# A helical minibinder against an actinomycete nucleotidyltransferase domain protein

The target was a polymerase beta nucleotidyltransferase domain-containing protein from Actinomycetes, possibly represented here by a single domain.

Target sequence: MYRPLSELMSVSFGPVPVLTDALAGLEGVERAYIYGSWAARYNGEPGLPPADVDVLVVGAPDADAIFDLAEEASRRLRREVNVHRVSAAAWEARTDDPFLTSVRGRPLVRLNLDLEAQ

The 94-residue starting minibinder: MSALKLFLINKFRTFYDNYVDLRRSSSPLRRYHERYERDYARLKARLTAMEESASPEDRRLIELALDFLDRAYSAVRSGEDSAEDLRAFLREVA

Computed backbone of the complex, before any changes:
């Protein structure tokens, strides 16, 4: 299959449009962010090019659907997509979880799912 | 927090989440096992590469992380729950 324009747009726009489109069609997703080194580079922090794309999904989506989404996004973006799911209650409670504390204390790129939800 | 510690917290939480998904599936599929095996191999390779240029202090922390990674992997294969071990390791890193 030959997709030169699709390939160029995927490289040109990167993870934000790909993940926004994929997550907007998924039931149970309330909010989503890119975090980790990709988000840090996107926000201007220097460092090595990110090896993967870390995604935080807030809500209660089906685990198999999230797995399939991550695998498809990885193929389109040509790098590993890691998705961490957290309940809205856990995210809102701001518990003393070292992982969630780290995510909140570092650059985030919020995915605008409202424009894609139909 | 150091770059190494941020890396460890983020990547080990992702590795643990993939383990929880593998265990929670009512019909574990080959693709869950393949993703878990891929994640283990990638993380081990990245830690090993980081160790080659690490300071003595960072090398010690990387060695602890590699020991935990191998124990967590072994626990998954034996059907044991590694959640408490993960929490203990993340406290050590923080």
């Amino acid at each position: 299959m030959y997709r030169p324009l699709s390939e160029l747009m995927s490289v040109s726009f990167g993870p934000v449009p790909v993940l926004t489109d994929a997550l907007a069609g998924l039931e149970g997703v309330e909010r989503a962010y890119i975090y980790g080194s990709w988000a840090a580079r996107y926000n201007g922090e220097p460092g090595l090019p990110p090896a993967d794309v870390d995604v935080l999904v807030v809500g209660a989506p089906d685990a198999d659907a999230i797995f399939d989404l991550a695998e498809e996004a990885s193929r389109r973006l040509r790098r590993e997509v890691n998705v961490h799911r957290v309940s809205a209650a856990a995210w809102e409670a701001r518990t003393d979880d070292p992982f969630l504390t780290s995510v909140r204390g570092r650059p985030l790129v919020r995915l605008n799912l409202d424009l894609e939800a139909q | 927090m150091s770059a190494l510690k941020l890396f460890l917290i983020n990547k080990f939480r992702t590795f643990y989440d993939n383990y929880v998904d593998l265990r929670r599936s009512s019909s574990p599929l080959r693709r869950y096992h393949e993703r878990y095996e891929r994640d283990y191999a990638r993380l081990k390779a990245r830690l090993t590469a980081m160790e080659e240029s690490a300071s003595p202090e960072d090398r010690r922390l990387i060695e602890l992380a590699l020991d935990f990674l191998d124990r967590a992997y072994s626990a998954v294969r034996s059907g044991e729950d590694s959640a408490e071990d993960l929490r203990a390791f993340l406290r050590e890193v923080a």

The site on the target spanned a strand running from Val81 to Arg85 and a helix on which Phe67 sat among the acidic Asp64, Asp68 and Glu71. It also included Tyr35, Phe99, Ser102 and the acidic pair Asp52 and Asp54. The binder faced this surface with its first two helices. All structures and binding effects described here were computed, not measured.

## The rim of the site and the target's strand

Trial 1, Tyr32→Phe + Arg46→Gly in the binder's helix 2, was predicted to be strongly deleterious. Tyr32 had hydrogen-bonded to target Asp64 and rested against Phe67, while Arg46 had formed a salt bridge with target Asp52. Phenylalanine lacks the hydroxyl, and glycine removes the charge and tends to loosen a helix. The variant could not be placed reliably on the target, however, and neither swap could be singled out.

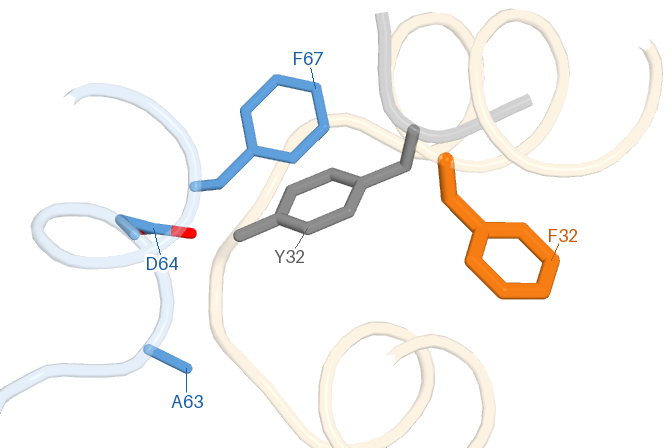
Tyr32→Phe, with the old side chain in gray, the new one in orange, and target Ala63, Asp64 and Phe67 in blue. In every panel, a dashed line is a polar contact in that particular model; a bond that most other predictions lack is treated as absent in the text.

With Asp17→Glu + Arg46→His, trial 2 was also expected to give a far weaker binder than the start. Asp17, in helix 1, had lain against target His84 and hydrogen-bonded to it. Glutamate reaches farther, and a mostly uncharged histidine is a poor substitute for arginine opposite target Asp52. Either might have mattered, but again no dependable binding arrangement emerged.

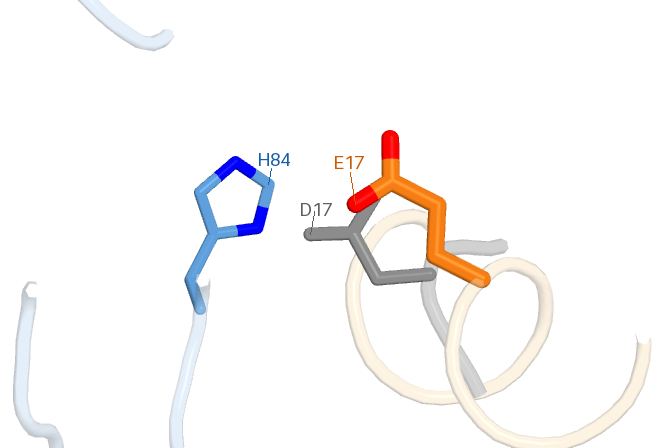
Asp17→Glu on the binder, beside target His84.

In trial 3, Asp17→Gln alone was predicted to be beneficial, and the variant became the best design so far. Gln17 packed against target His84 and Arg85, exchanging the hydrogen bond to His84 for one to the Arg85 backbone. A longer, neutral amide that can both donate and accept hydrogen bonds probably suited the exposed strand. The gain came even though binder Leu6 slipped away from target Arg106.

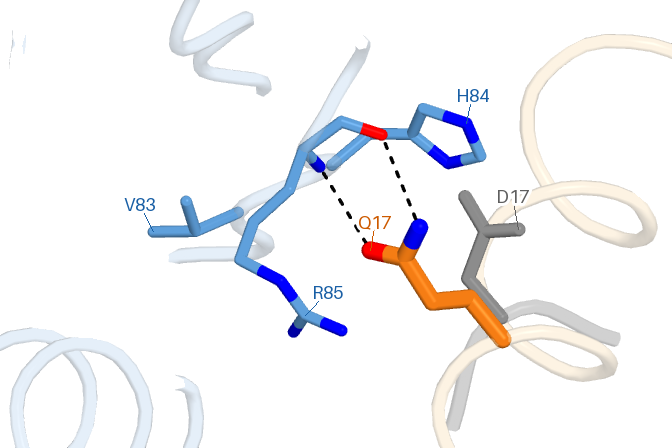
Asp17→Gln alongside target Val83, His84 and Arg85.

## Helix 1 and positions outside the interface

Trial 4 added Asn10→Gln + Thr14→Phe, a pair predicted to be highly deleterious. Gln10 kept the asparagine's contact with target Tyr35, reached Phe99 and hydrogen-bonded to Ser102. Phe14 lay on target Asn82 and Val83 but gave up the threonine's hydrogen bond to His84. Other contacts shifted too, and the salt bridge from binder Asp21 to target Arg85 disappeared. This trial alone could not separate the two swaps.

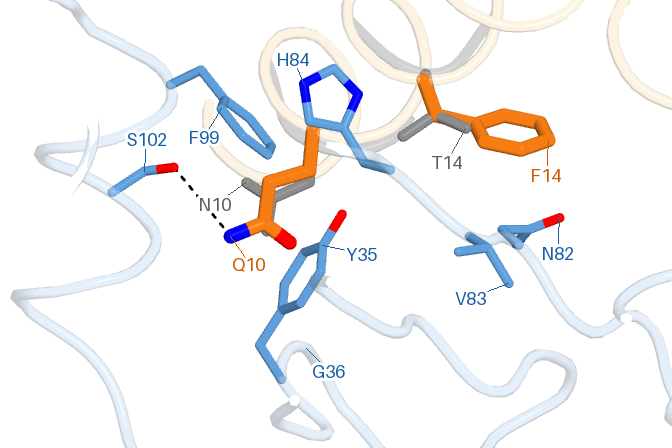
Asn10→Gln + Thr14→Phe among target Tyr35, Asn82, Val83, His84, Phe99 and Ser102.

The binder swaps Glu80→Arg + Ala83→Thr in trial 5 were predicted to be neutral and were not kept. These residues, in a loop and in helix 4 respectively, had no lasting contact with the target before or after, which probably explained why even a charge reversal made little difference.

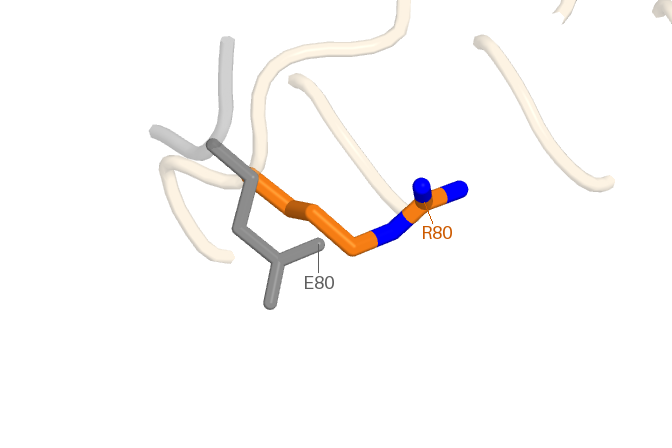
The binder's Glu80→Arg, with no target residue near enough to be drawn.

Trial 6 made Leu6→Val + Asn10→Gln, and the result was expected to be a stronger binder, so both swaps were carried forward. Leu6 had only grazed target Ser102 and Arg106, and Val6 just brushed Ser102. Gln10 again extended beyond target Tyr35, packing against Phe99 and Ser102 and hydrogen-bonding to the serine. Its extra reach offered a plausible explanation, although the valine's share was never isolated.

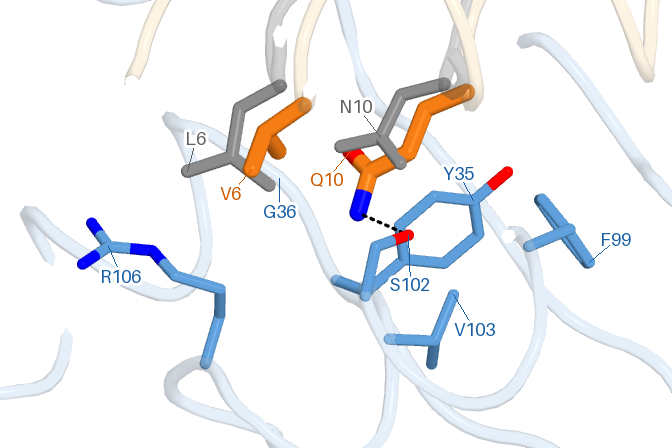
Leu6→Val + Asn10→Gln facing target Tyr35, Phe99, Ser102, Val103 and Arg106.

On its own in trial 7, Thr14→Phe was predicted to be severely deleterious. The hydrogen bond to target His84 again gave way to packing against Asn82 and Val83. Binder Gln10 also lost its packing against target Ser102, as did binder Arg31 against target Phe67. The bulky ring seemed a poor trade for a small hydroxyl in this design, making it the likely cause of the setback in trial 4.

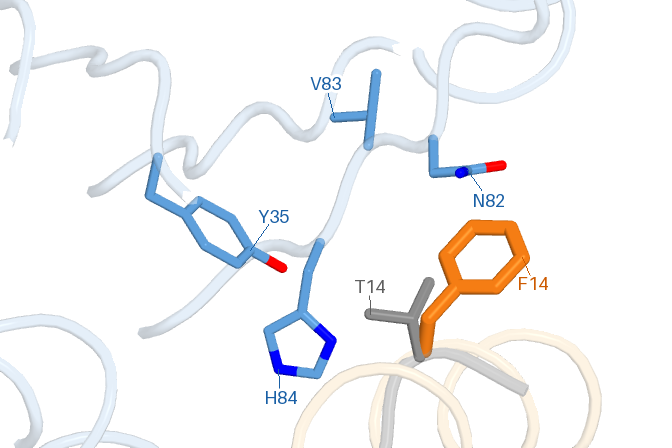
Thr14→Phe with target Tyr35, Asn82, Val83 and His84.

Lys11→Glu + Arg38→Val, in trial 8, was expected to yield a much weaker binder. Lys11 had paired with target Asp52 and Asp54, and glutamate put a negative charge beside those same acids. In helix 2, Arg38 had bridged to target Glu71 and Glu80, whereas valine made no sustained contact. Both swaps plausibly spoiled the charge match, in unknown proportions.

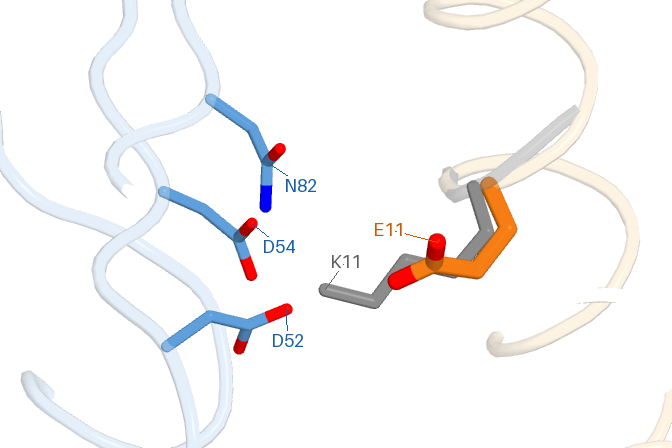
Lys11→Glu opposite target Asp52, Asp54 and Asn82.

Trial 9 introduced Asn18→Leu + Ala75→Lys, which was predicted to be beneficial and became part of the best design so far. Asn18 had made no persistent contact, but Leu18 settled against target Phe67, whose aromatic ring is a natural partner for a hydrophobic side chain. Binder Val6 also closed in on target Ser102. Position 75, in helix 3, stayed out of the interface, so the leucine was the likelier contributor, though it was not tried alone.

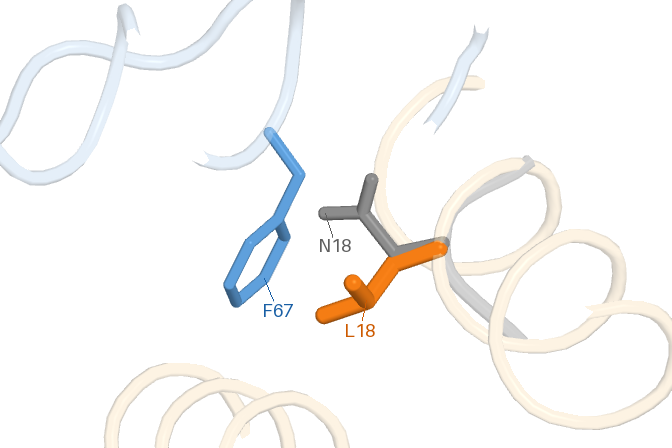
Asn18→Leu next to target Phe67.

## The target's acidic helix and the neighbouring strand

In trial 10, Thr14→Phe + Arg35→Ala was predicted to be deleterious. Binder Arg35 had packed against target Phe67, formed salt bridges with Glu71 and Glu80, and hydrogen-bonded to Asn82 and the Val81 backbone. Alanine retained only the Phe67 contact, while Phe14 again forfeited the bond to target His84. The contacts did not explain why this pair cost less than Thr14→Phe alone had in the earlier design.

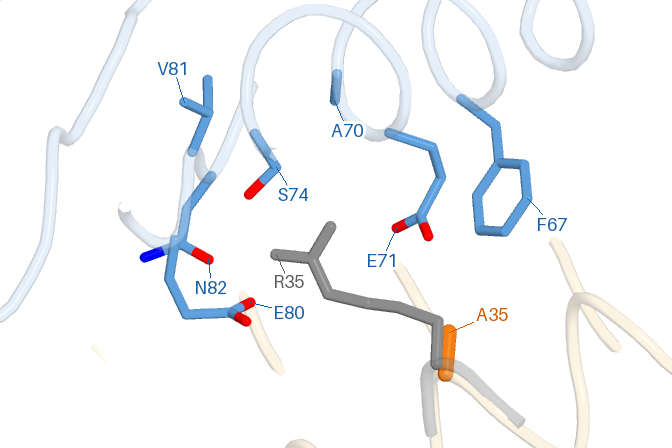
Arg35→Ala amid target Phe67, Glu71, Glu80, Val81 and Asn82.

Pro28→Arg, the only swap in trial 11, was predicted to be neutral and was not adopted. The proline, in a binder loop, had not engaged the target, whereas arginine lay against target Asp64 and Asp68 and formed salt bridges with them. Exposed ion pairs may earn little once the costs of shedding water and ordering a long side chain are paid.

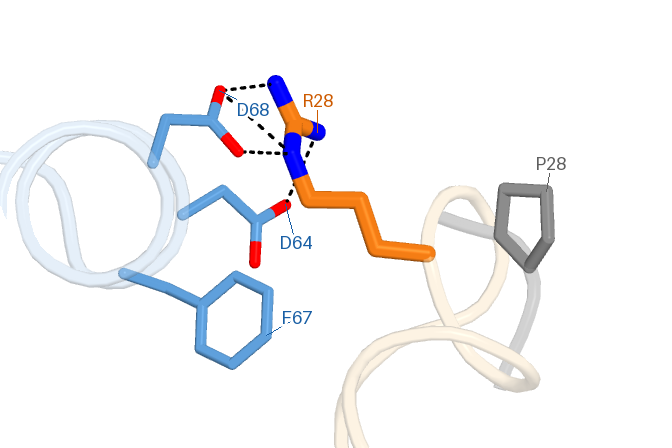
Pro28→Arg near target Asp64, Phe67 and Asp68.

Trial 12 combined Pro28→Arg + Arg46→Gln and was expected to bind about as well as the best design so far, which stayed in place. Arg28 paired with the same acids and also touched target Phe67. Gln46 lost the salt bridge to target Asp52 and only skimmed Ala51. Arg46 therefore looked dispensable, at least with Arg28 present, suggesting that its lost charge might not fully account for trials 1 and 2.

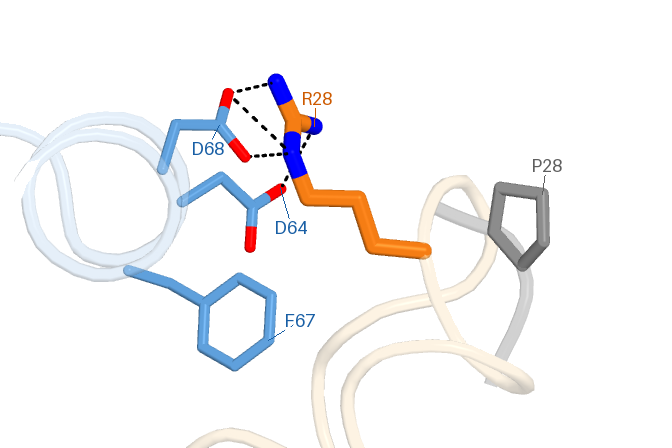
Pro28→Arg shown with target Asp64, Phe67 and Asp68.

For Thr14→Phe + Pro28→Arg in trial 13, the predicted effect was again neutral, and neither swap was retained. Phe14 traded the bond to target His84 for packing against Asn82 and Val83, and Arg28 bridged to target Asp64 and Asp68. Binder Gln17 gained a hydrogen bond to the target's Val83 backbone, while binder Lys11, Leu18 and Arg46 lost their respective contacts with target Asp54, Phe67 and Asp52. The new interactions may have offset the ring's cost, but since Arg28 alone had brought no gain, that reading remained uncertain.

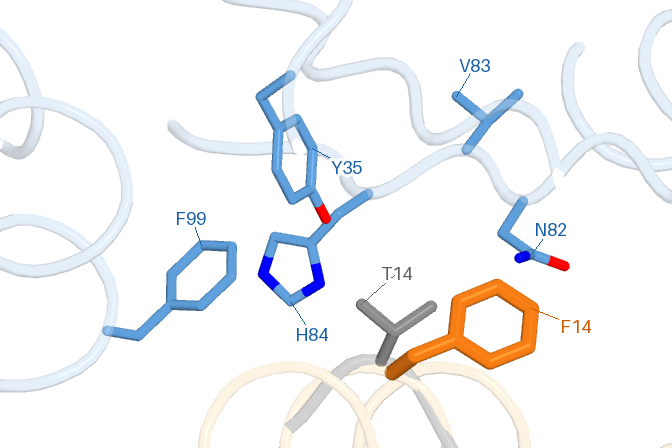
Thr14→Phe surrounded by target Tyr35, Asn82, Val83, His84 and Phe99.

Trial 14, Asp21→Gln + Ser25→Lys, was expected to produce a weaker binder. In helix 1, position 21 exchanged its salt bridge with target Arg85 for a hydrogen bond to the Ala63 backbone. In the following loop, Lys25 paired with target Asp64, which serine had scarcely reached. The Arg85 bridge may have been worth more than these replacements, though neither swap was examined separately.

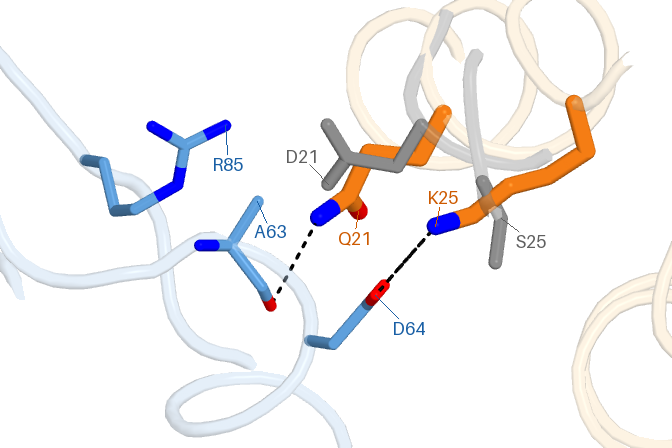
Asp21→Gln + Ser25→Lys beside target Ala63, Asp64 and Arg85.

Ile9→Leu + Arg31→Lys was predicted to be neutral in trial 15 and was left out. Leucine covered target Pro98 and Phe99 as isoleucine had. Lysine preserved the arginine's contacts with target Phe67 and Asp68 and added a salt bridge to Asp64. Each swap conserved the side chain's character, which probably mattered more here than exact shape.

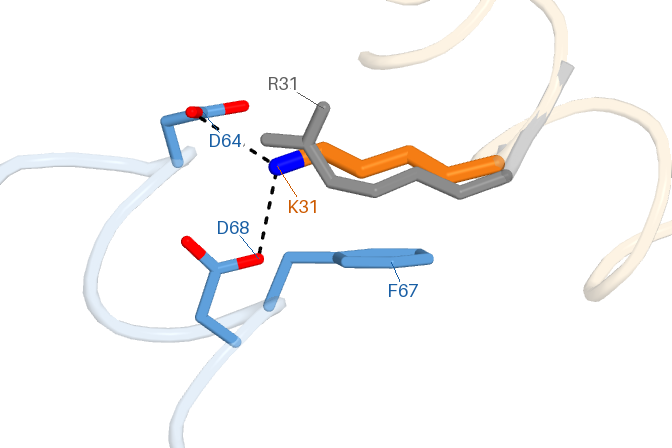
Arg31→Lys facing target Asp64, Phe67 and Asp68.

In trial 16, Arg35→Gly + Arg38→Lys gave a design expected to be a far weaker binder. Gly35 lost the arginine's entire polar network and hardly reached target Phe67. Lys38 held on to target Glu71 but not Glu80. Arginine's broad guanidinium group can engage several partners at once, so losing it at both positions was a likely cause, perhaps compounded by glycine destabilizing helix 2.

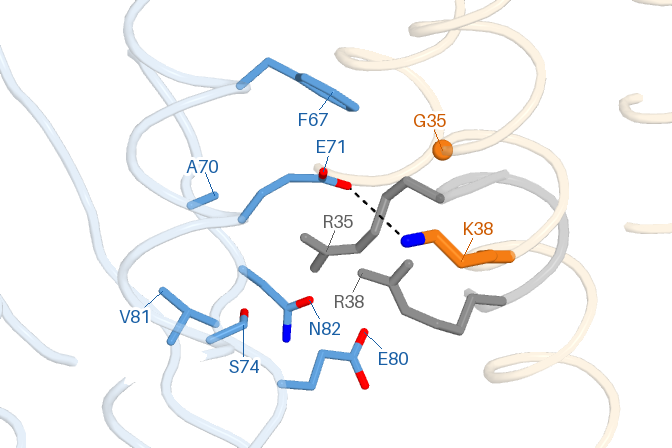
Arg35→Gly + Arg38→Lys with target Phe67, Glu71, Glu80, Val81 and Asn82.

Trial 17 made the reversion Gln17→Asp, which was predicted to be deleterious. Aspartate hydrogen-bonded to target His84 but no longer reached Arg85. Binder Thr14 lost its own bond to His84 and leaned on target Asn82 instead. In agreement with trial 3, glutamine appeared to help by engaging the strand's backbone, perhaps also leaving the histidine free for Thr14.

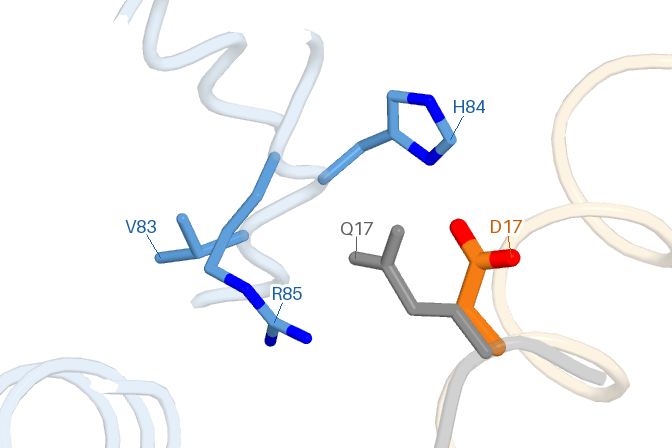
Gln17→Asp alongside target Val83, His84 and Arg85.

## The interface as a whole

The best design overall came from trial 9 and carried Leu6→Val + Asn10→Gln + Asp17→Gln + Asn18→Leu + Ala75→Lys. Its interface was modelled with confidence, and it was expected to be a far stronger binder than the start.

Final sequence: MSALKVFLIQKFRTFYQLYVDLRRSSSPLRRYHERYERDYARLKARLTAMEESASPEDRRLIELALDFLDRAYSKVRSGEDSAEDLRAFLREVA

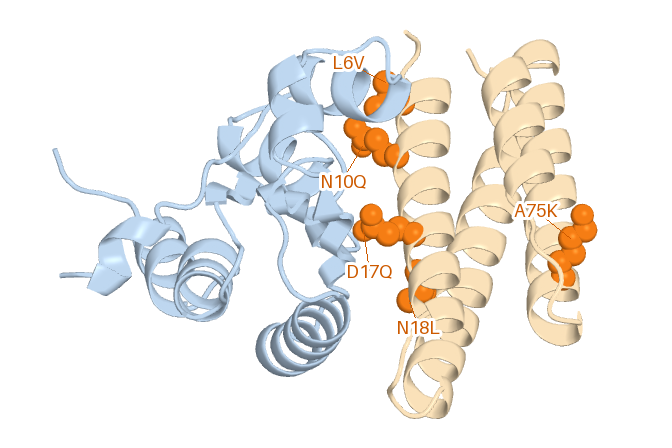
The final complex, with the target in pale blue, the binder in pale orange and the side chains that differ from the start as orange spheres.

On the binder's helix 1, the predictions most clearly favored glutamine at position 17, a neutral amide long enough to reach the backbone of target Arg85. At position 14 they favored the small, hydrogen-bonding threonine beside target His84, with phenylalanine tolerated only in the company of binder Arg28. Paired swaps also supported glutamine at 10 toward target Ser102, together with valine at 6, and aliphatic side chains at 9 and 18 against target Phe99 and Phe67 respectively.

The evidence on charge came mostly from paired swaps. It favored a positive residue at binder position 11 for target Asp52 and Asp54, arginines at 35 and 38 for target Glu71 and Glu80, and an acid at 21 for target Arg85. Either arginine or lysine served at 31, and keeping tyrosine at 32 was the cautious choice. Extra salt bridges from the loop after helix 1 brought no net gain. Overall, the predictions favored avoiding an acid at 11 or 17, a bulky ring at 14, and glycine or other short side chains in place of the arginines through which helix 2 met the target.